# Mutating a nanobody against UPF0102 protein B0I21_1023

How can one binder satisfy a surface that mixes nonpolar side chains, charges of both signs and exposed backbone? Covering nonpolar groups is usually favorable, but polar groups stripped of water need new partners. This is the problem posed by a site spanning helix, strand and loop on UPF0102 protein B0I21_1023 from Sphingobacteriaceae.

Target sequence: MAKHLDDGKRGEAMAADFLRSQGYKIVTTNWRDRYCEVDIIAKDGGTLVFVEVKARTSIHYGTPETFVDGRKQALLIRAADTYLALSNHEGEIRFDIVSVYLGQEHQIELIKDAFWSN

Starting nanobody: EVQLVESGGGLVQPGGSLTLSCAASGFTSIPAITAWYRQAPGKKRELVAGITRAGGIKYADSVKGRFTISRDNAKNSVYLQMNSLRAEDTAVYYCAADEEDTGASEGSFDYWGQGTLVTVSS

Here is the predicted structure of the unmutated complex.
């Protein structure tokens, strides 16, 4: 089994646990609807939060830990809107990033309200 | 051609109210996101409020509880009701929209209006 597949599942589990420790209530993980996917959907108080998890084993390659490019942002916003159309939530939403570094000591960074607002 | 036209700006006293309108034309479907931004002289443009196609809403902390964003799909218009206005709300207010929910867009919104000035002064 590929190491990156196992790291991804481990990173998402670590992110979910971290968010719970921060007071979020996890609604679902790995939500999919046809062409849409969201790593974690949670609530932070009354706000419905769509979370992108970035799991890394190396810091020498790729984009900055908190960067989500414009294409991924658009895909996440579309996925969130699909979820909203299928759910009862009306009102405030937010997009958060959780970066999980899976090296010798796991490091977790939460960026609240990471995009939509520039 | 896609256009966003803001209206409703003006001079108002502190504690007063204004309603801004953003009339959209040329879109083939409801935009994926429509948002209000504002920019005061010498400051960076900042998000005020946004609304998604399915009605997800975001407010900046500085306006929460005072401003309300809404949309009338029949008129292709988005509104910003501004209550309890303060001097620090003085700015040019811009409407912005992203039409596509399947394509990539770098950094900023696809379409911007020209802005409407709101001045809060006694």
């Amino acid at each position: 089994m590929a190491k990156h597949l196992d790291d991804g599942k481990r990173g998402e589990a670590m992110a979910a646990d971290f968010l719970r420790s921060q007071g979020y209530k996890i609604v679902t993980t790995n939500w999919r609807d046809r062409y849409c996917e969201v790593d974690i959907i949670a609530k932070d108080g009354g706000t419905l939060v769509f979370v992108e998890v970035k799991a890394r084993t190396s810091i020498h390659y790729g984009t900055p830990e908190t960067f989500v490019d414009g294409r991924k942002q658009a895909l996440l916003i579309r996925a969130a809107d699909t979820y909203l159309a299928l759910s009862n939530h009306e009102g405030e939403i937010r997009f958060d990033i959780v970066s999980v570094y899976l090296g010798q000591e796991h490091q977790i960074e939460l960026i609240k309200d990471a995009f939509w607002s520039n | 051609e896609v256009q966003l036209v803001e209206s409703g700006g003006g001079l108002v006293q502190p504690g007063g109210s204004l309603t801004l309108s953003c009339a959209a034309s040329g879109f083939t479907s409801i935009p994926a996101i429509t948002a209000w931004y504002r920019q005061a002289p010498g400051k960076k443009r900042e998000l005020v409020a946004g609304i998604t196609r399915a009605g997800g809403i975001k407010y900046a902390d500085s306006v929460k509880g005072r401003f309300t964003i809404s949309r009338d799909n029949a008129k292709n218009s988005v509104y910003l009701q501004m209550n309890s206005l303060r001097a620090e709300d003085t700015a040019v207010y811009y409407c912005a929209a992203d039409e596509e929910d399947t394509g990539a867009s770098e950094g900023s919104f696809d379409y911007w209006g020209q802005g409407t000035l709101v001045t809060v002064s006694s």

All structures and binding effects here are computed, and none comes from an experiment. Numbering is sequential along each chain, with no antibody scheme, and residues belong to the nanobody unless labelled as the target's. Each variant is made from and compared with the baseline, the best design so far.

## A104G/S108D

What follows from changing two CDR3 residues that lack steady target contacts?

Prediction: A104G/S108D gives a predicted gain and becomes the baseline. Gly104 grazes target Ile77 and Trp116, Asp108 finds no lasting partner, and framework Leu47 leaves target Ser117. These contacts do not explain the gain.

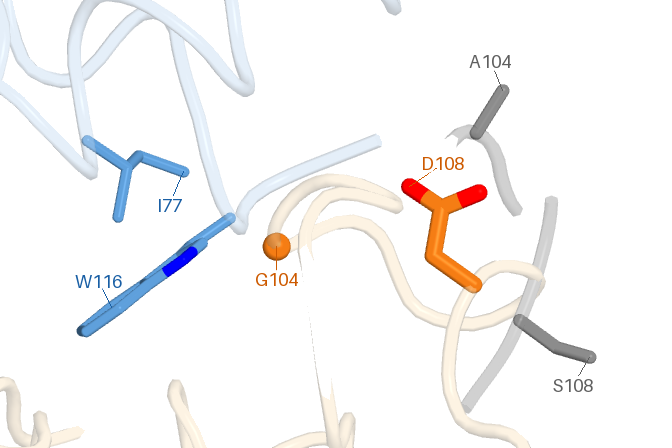
A104G/S108D near target Ile77 and Trp116, with old side chains gray, new ones orange and target residues blue. Each close-up shows one of several predicted models, with close polar atoms joined by dashes; the text follows the consensus of the predictions, so the two can differ.

## T52L/K58I

How does CDR2 respond when two polar residues turn hydrophobic?

Prediction: T52L/K58I is predicted to weaken binding greatly, leaving no reliable pose. In the baseline, Thr52 hydrogen-bonds to target Asp81, Lys58 forms a salt bridge with target Asp113, and both lie against target Trp116. Neither new side chain can make those polar bonds, though their effects are not separated.

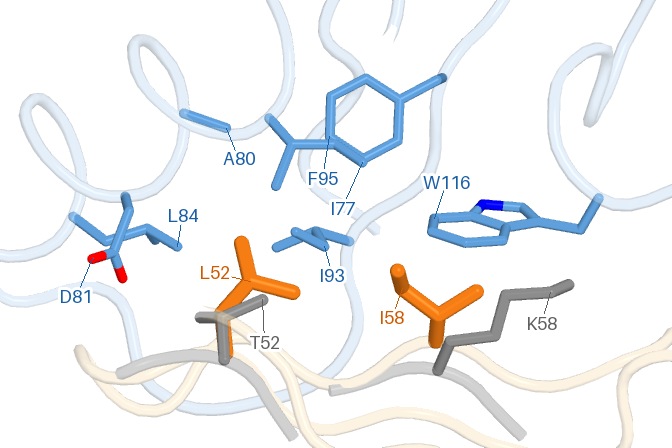
T52L/K58I beside target Asp81, Ile93 and Trp116.

## A32G/D101E

What if CDR1 loses a methyl group and a CDR3 acid lengthens?

Prediction: A32G/D101E is predicted to strengthen binding, and both mutations are kept. Asp101's salt bridge with target Arg78 gives way to a backbone hydrogen bond, and Glu101 rests against target Asp81 despite their like charges. Position 32 stays out of steady contact, so the gain has no evident cause.

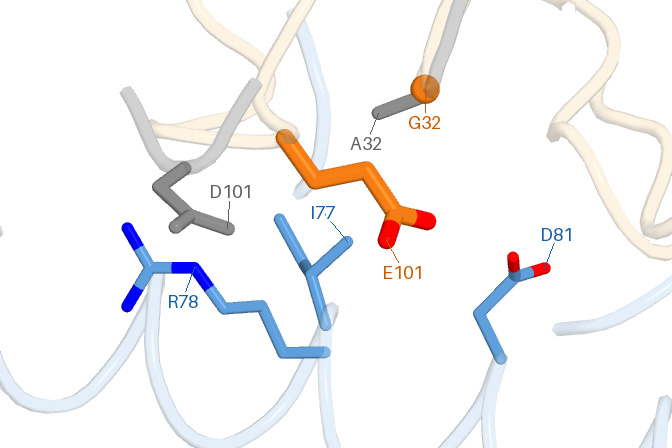
A32G/D101E with target Ile77, Arg78 and Asp81.

## G55E/G103H

What happens when glycines in CDR2 and CDR3 acquire polar side chains?

Prediction: G55E/G103H brings a large predicted loss, with no dependable placement. Baseline Gly55 shares a backbone hydrogen bond with target Gly91, while Gly103 brushes target Ala74 and Ile77. Side chains may crowd either spot or restrict the loop's shape.

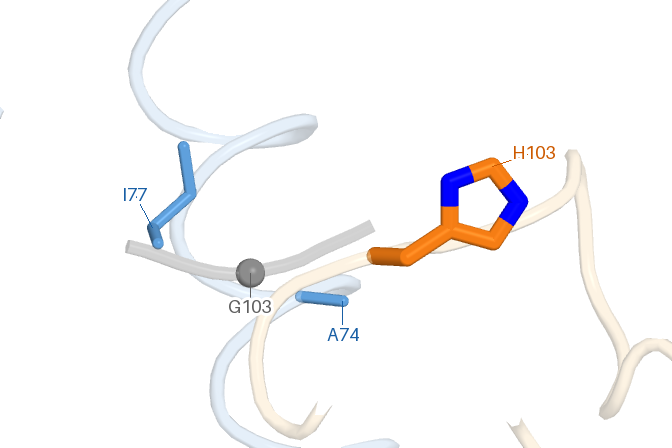
G103H near target Ala74 and Ile77.

## G55S/G56N

How do small polar residues fare in place of CDR2's adjacent glycines?

Prediction: G55S/G56N sharply weakens predicted binding, and the pose becomes uncertain. Gly56 ordinarily skims target Asp81, Leu84, Gly91, Ile93 and Trp116. This space between helix and strand may be too tight for asparagine, although Ser55 could contribute.

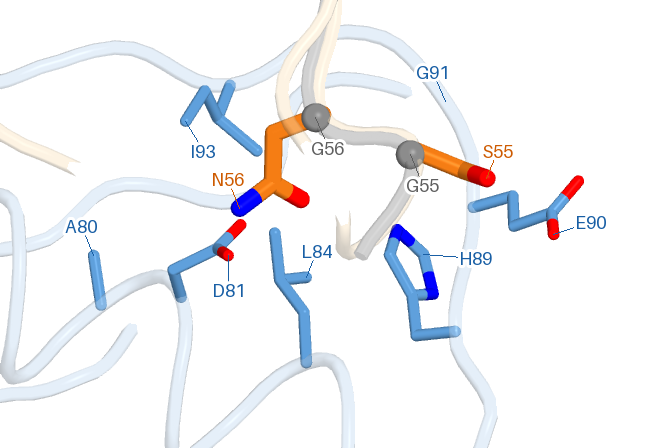
G55S/G56N overlaid on the baseline pose, near target Asp81, Leu84 and Gly91.

## I57T/G104A

What comes of a hydroxyl in CDR2 and a methyl in CDR3?

Prediction: I57T/G104A leaves predicted binding about level, so the baseline stands. Thr57 keeps Ile57's backbone pairing with target Gly91 and Ile93 and adds hydrogen bonds to the backbone of target Gly91 and Glu92. Ala104 meets target Trp116. The new bonds may only repay the cost of displacing water.

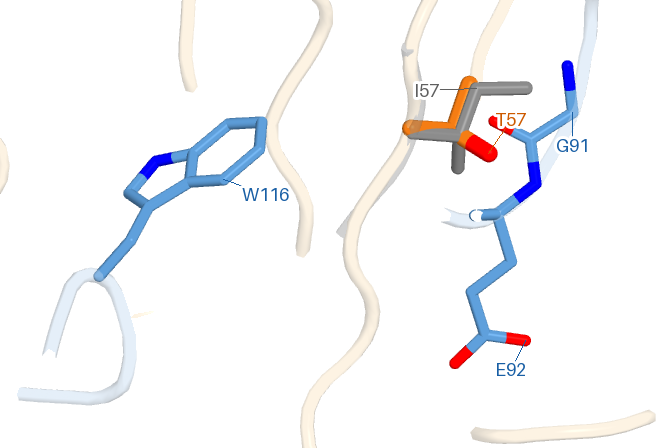
I57T beside target Gly91, Glu92 and Trp116.

## G55L/K58R

What if CDR2 takes a leucine and swaps one positive residue for another?

Prediction: G55L/K58R is a predicted loss. Arg58 retains lysine's contacts with target Asp113 and Trp116. Leu55 leans on target Glu90 but lacks glycine's backbone bond to target Gly91, making it the likelier cause.

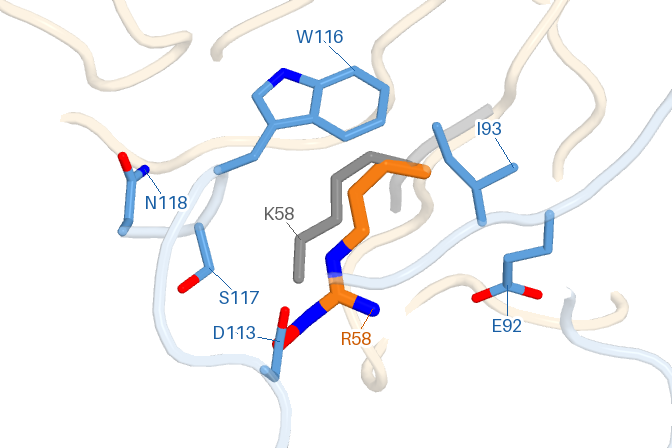
K58R with target Asp113 and Trp116.

## G56F/G104V

How do hydrophobic side chains fare at two lightly contacting glycines?

Prediction: G56F/G104V produces a large predicted loss and no trustworthy pose. Phenylalanine plausibly overfills Gly56's space beside target Leu84 and Ile93. Valine could also crowd target Ile77 and Trp116, which Gly104 only grazes.

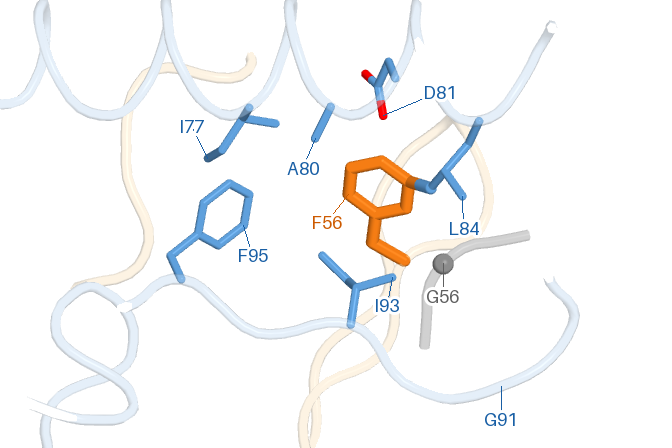
G56F among target Asp81, Leu84 and Ile93.

## G55S/I57P

What do serine and proline do where CDR2 meets the target's backbone?

Prediction: G55S/I57P is predicted to weaken binding severely, with no settled pose. Gly55 and Ile57 normally bond to target Gly91, and Ile57 also to target Ile93. Proline has no amide hydrogen and probably disrupts this backbone pairing, though serine may share the blame.

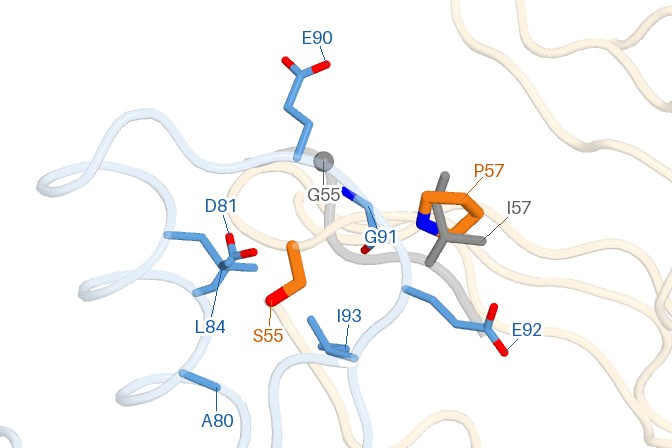
G55S/I57P overlaid on the baseline pose, beside target Gly91, Glu92 and Ile93.

## T52L/E101Y

What happens when leucine and tyrosine face the target helix?

Prediction: T52L/E101Y yields a predicted gain and becomes the baseline. Leu52 gives up threonine's hydrogen bond to target Asp81 but extends its packing to target Ile77 and Ile93. Tyr101 lies along target Ile77, Arg78 and Asp81, offering that aspartate a hydrogen bond in place of a like charge.

Elsewhere, Arg53 gains a backbone bond to target Asp81 and Glu100 a salt bridge with target Arg78, while Ile57 loses its packing against target Gly91. Better burial and less repulsion may both help. Since Leu52 is accommodated here, suspicion for the T52L/K58I loss shifts toward K58I.

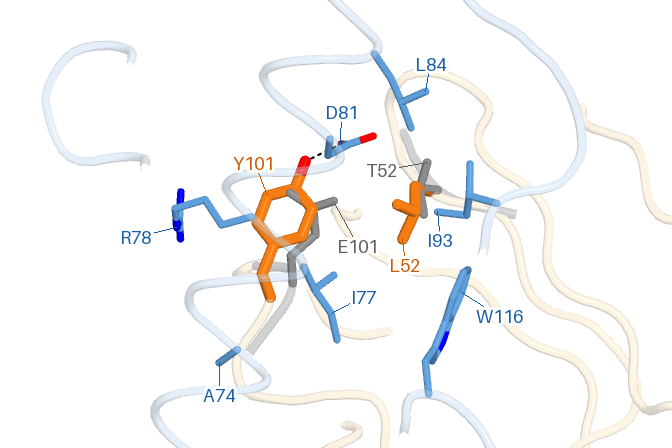
T52L/E101Y with target Ile77, Arg78, Asp81, Ile93 and Trp116.

## S29F/G104A

What do an aromatic ring in CDR1 and an alanine in CDR3 change?

Prediction: S29F/G104A makes little predicted difference and is not kept. Neither serine nor phenylalanine at 29 engages the target steadily. Ala104 again sits more firmly on target Trp116 than glycine does, without apparent benefit.

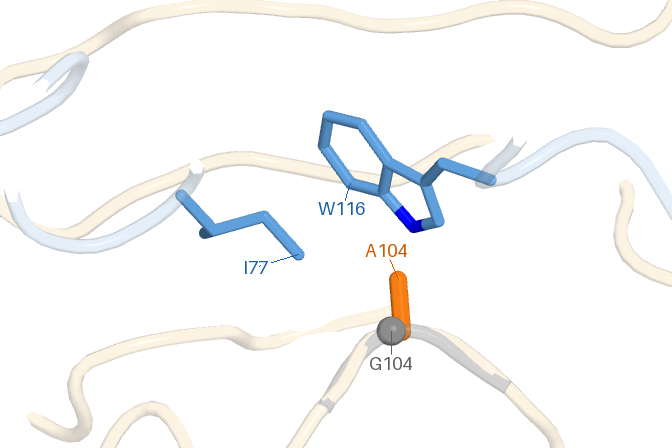
G104A near target Ile77 and Trp116.

## G56Y/Y101N

What if CDR2 gains a tyrosine while CDR3 gives one up?

Prediction: A large predicted loss follows G56Y/Y101N, and the nanobody has no clear placement. Tyr56 may not fit where glycine skims target Leu84, Gly91 and Ile93. Asn101 also offers the target helix less surface than tyrosine.

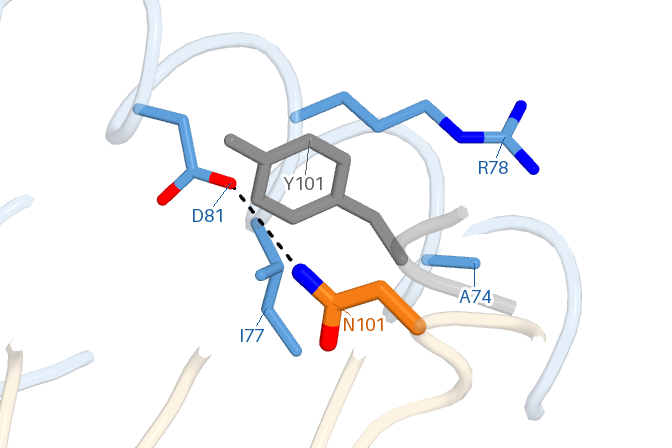
Y101N beside target Ile77, Arg78 and Asp81.

## Y101F/T102I

How does CDR3 fare without two of its hydroxyls?

Prediction: Y101F/T102I is predicted to be roughly neutral, and the baseline stays. Phe101 loses the hydrogen bond to target Asp81 but preserves the ring's packing, while Ile102, like threonine, just reaches target Ala74. The ring seems to matter more than its hydroxyl.

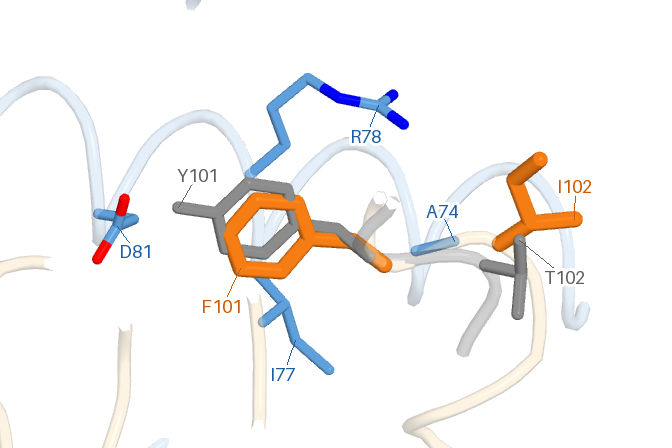
Y101F/T102I with target Ala74, Ile77, Arg78 and Asp81.

## A54S/K58I

What results when CDR2 adds a hydroxyl and drops a charge?

Prediction: A54S/K58I greatly weakens predicted binding, leaving the pose unresolved. Ala54 nestles against target Asp81, Leu84 and Ala85, where a hydroxyl may fit poorly. Ile58 cannot form lysine's salt bridge with target Asp113. Both K58I variants fare badly, which implicates that bridge without isolating it.

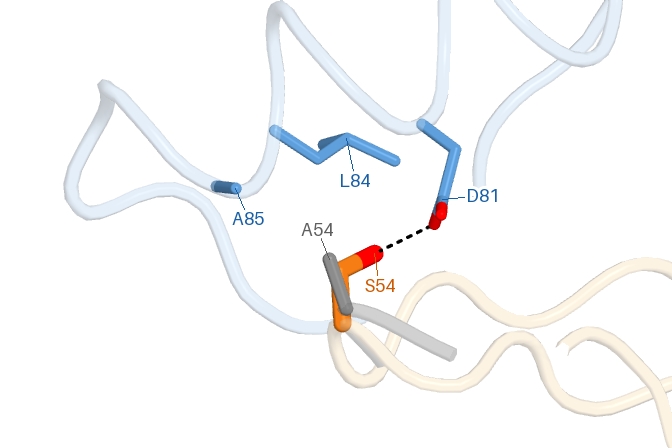
A54S beside target Asp81, Leu84 and Ala85.

## G55I/G56Y

What if large residues replace both adjacent CDR2 glycines?

Prediction: For G55I/G56Y the predicted loss is large, and no convincing pose emerges. Baseline Gly55 lightly touches target Asp81, Glu90 and Gly91, while Gly56 lies by target Leu84 and Ile93. These faint contacts may reflect a close approach with little room to spare.

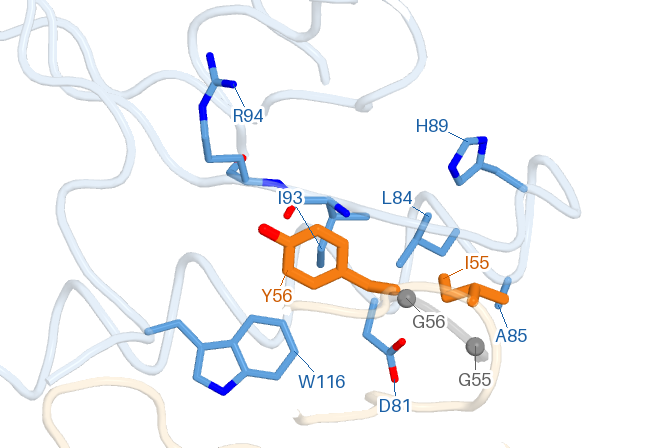
G55I/G56Y overlaid on the baseline pose, near target Asp81, Leu84 and Ile93.

## K58R/Y101D

How does arginine in CDR2 combine with aspartate in CDR3?

Prediction: K58R/Y101D is predicted to weaken binding. Arg58 keeps lysine's contacts and adds a hydrogen bond to the backbone of target Trp116. Asp101, however, puts a negative charge beside target Asp81, where tyrosine offers a hydrogen bond. Leu52 also loses target Ile77, and Arg53 its bond to target Asp81. Repulsion and the missing ring are the likelier causes.

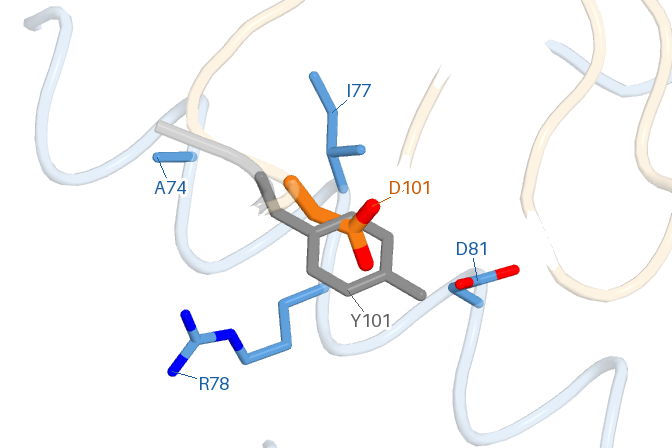
Y101D near target Ile77, Arg78 and Asp81.

## Y101D/G103W

What happens when the same aspartate comes with a nearby tryptophan?

Prediction: Y101D/G103W causes a large predicted loss. Asp101 again neighbors target Asp81, now without packing against target Ile77 or Arg78, and Trp103 merely brushes target Ile77 and Phe115. Although Ile57 regains packing on target Gly91, Ile33 and Leu52 leave target Trp116, and Leu52 also leaves target Ile93. The bulky tryptophan may be displacing the hydrophobic contacts.

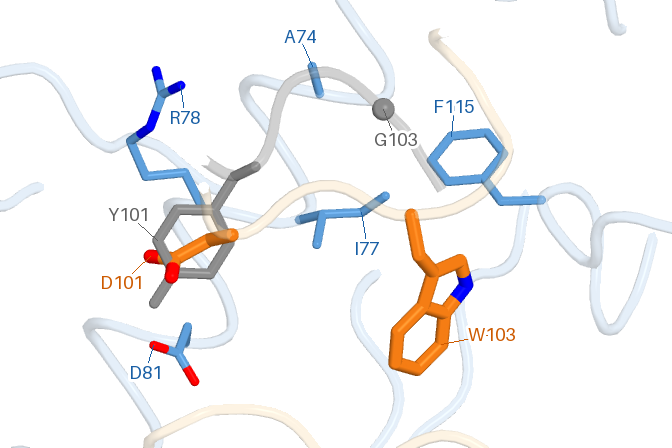
Y101D/G103W with target Ile77, Asp81 and Phe115.

## L52I/Y101G

What follows from moving a branch in CDR2 and removing a ring in CDR3?

Prediction: L52I/Y101G weakens predicted binding. Ile52 trades target Ile77 for target Ala80 and Leu84. Gly101 scarcely reaches target Ala74 and Ile77, and Glu100 loses its salt bridge with target Arg78. Uncovering the helix is a plausible cause.

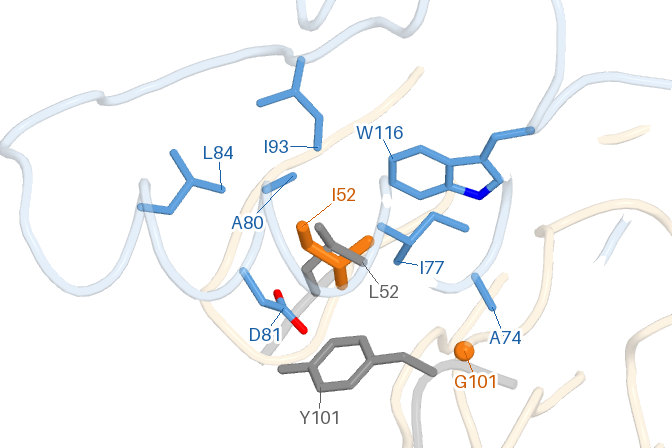
L52I/Y101G among target Ile77, Ala80, Asp81 and Leu84.

## I51L/L52F

What if position 52 turns aromatic and its neighbor becomes leucine?

Prediction: I51L/L52F results in a predicted loss. Phe52 keeps leucine's partners and adds target Phe95, Ser105 gains packing and a hydrogen bond with target Phe115, and position 51 loses its faint touch on target Trp116. The contacts do not readily explain the loss.

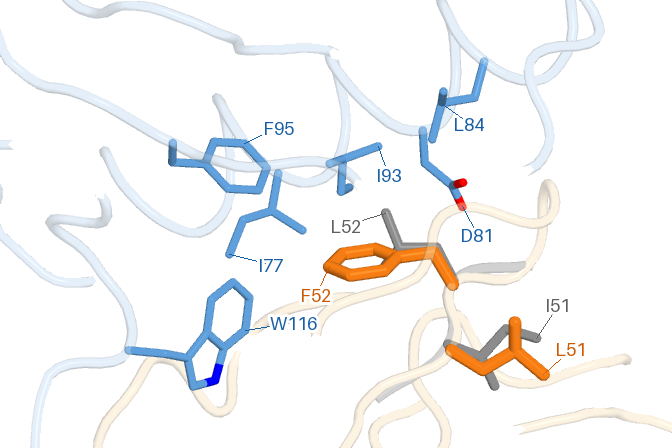
I51L/L52F beside target Ile93, Phe95 and Trp116.

## The resulting design and what this target wants

The best design is the baseline established by T52L/E101Y. It carries A32G/T52L/D101Y/A104G/S108D, a large predicted gain over the start, and its interface is modelled with confidence.

Final nanobody: EVQLVESGGGLVQPGGSLTLSCAASGFTSIPGITAWYRQAPGKKRELVAGILRAGGIKYADSVKGRFTISRDNAKNSVYLQMNSLRAEDTAVYYCAADEEYTGGSEGDFDYWGQGTLVTVSS

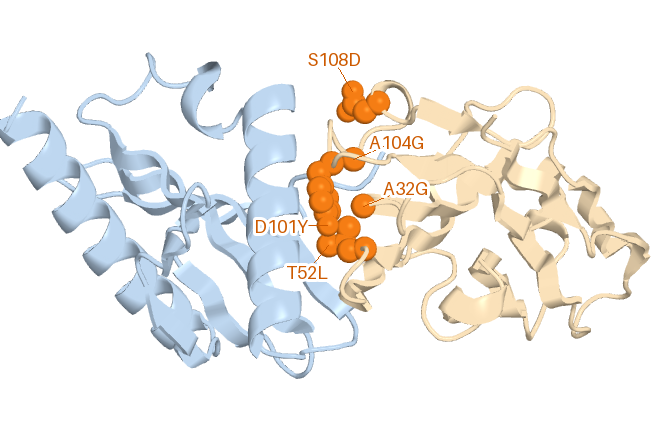
The whole final complex, with the target pale blue, the nanobody pale orange and side chains that differ from the start as orange spheres.

The predictions favor a close-fitting CDR2, with Ile57's backbone paired to target Gly91 and Ile93, a small Ala54 against the helix, and glycines at 55 and 56. They favor a medium-sized hydrophobic residue at 52, where leucine reaches target Ile77, Ile93 and Trp116, and an uncharged aromatic ring at 101, tyrosine or phenylalanine, across target Ile77, Arg78 and Asp81. Complementary charges complete the modelled interface: Lys58 with target Asp113, Lys64 with target Glu92, and Glu100 with target Arg78.

They disfavor side chains at 55 and 56, proline at 57, loss of the positive charge at 58, a small or acidic residue in place of the ring at 101, and bulk at 103. Because the mutations come in pairs, each single-position preference remains an inference.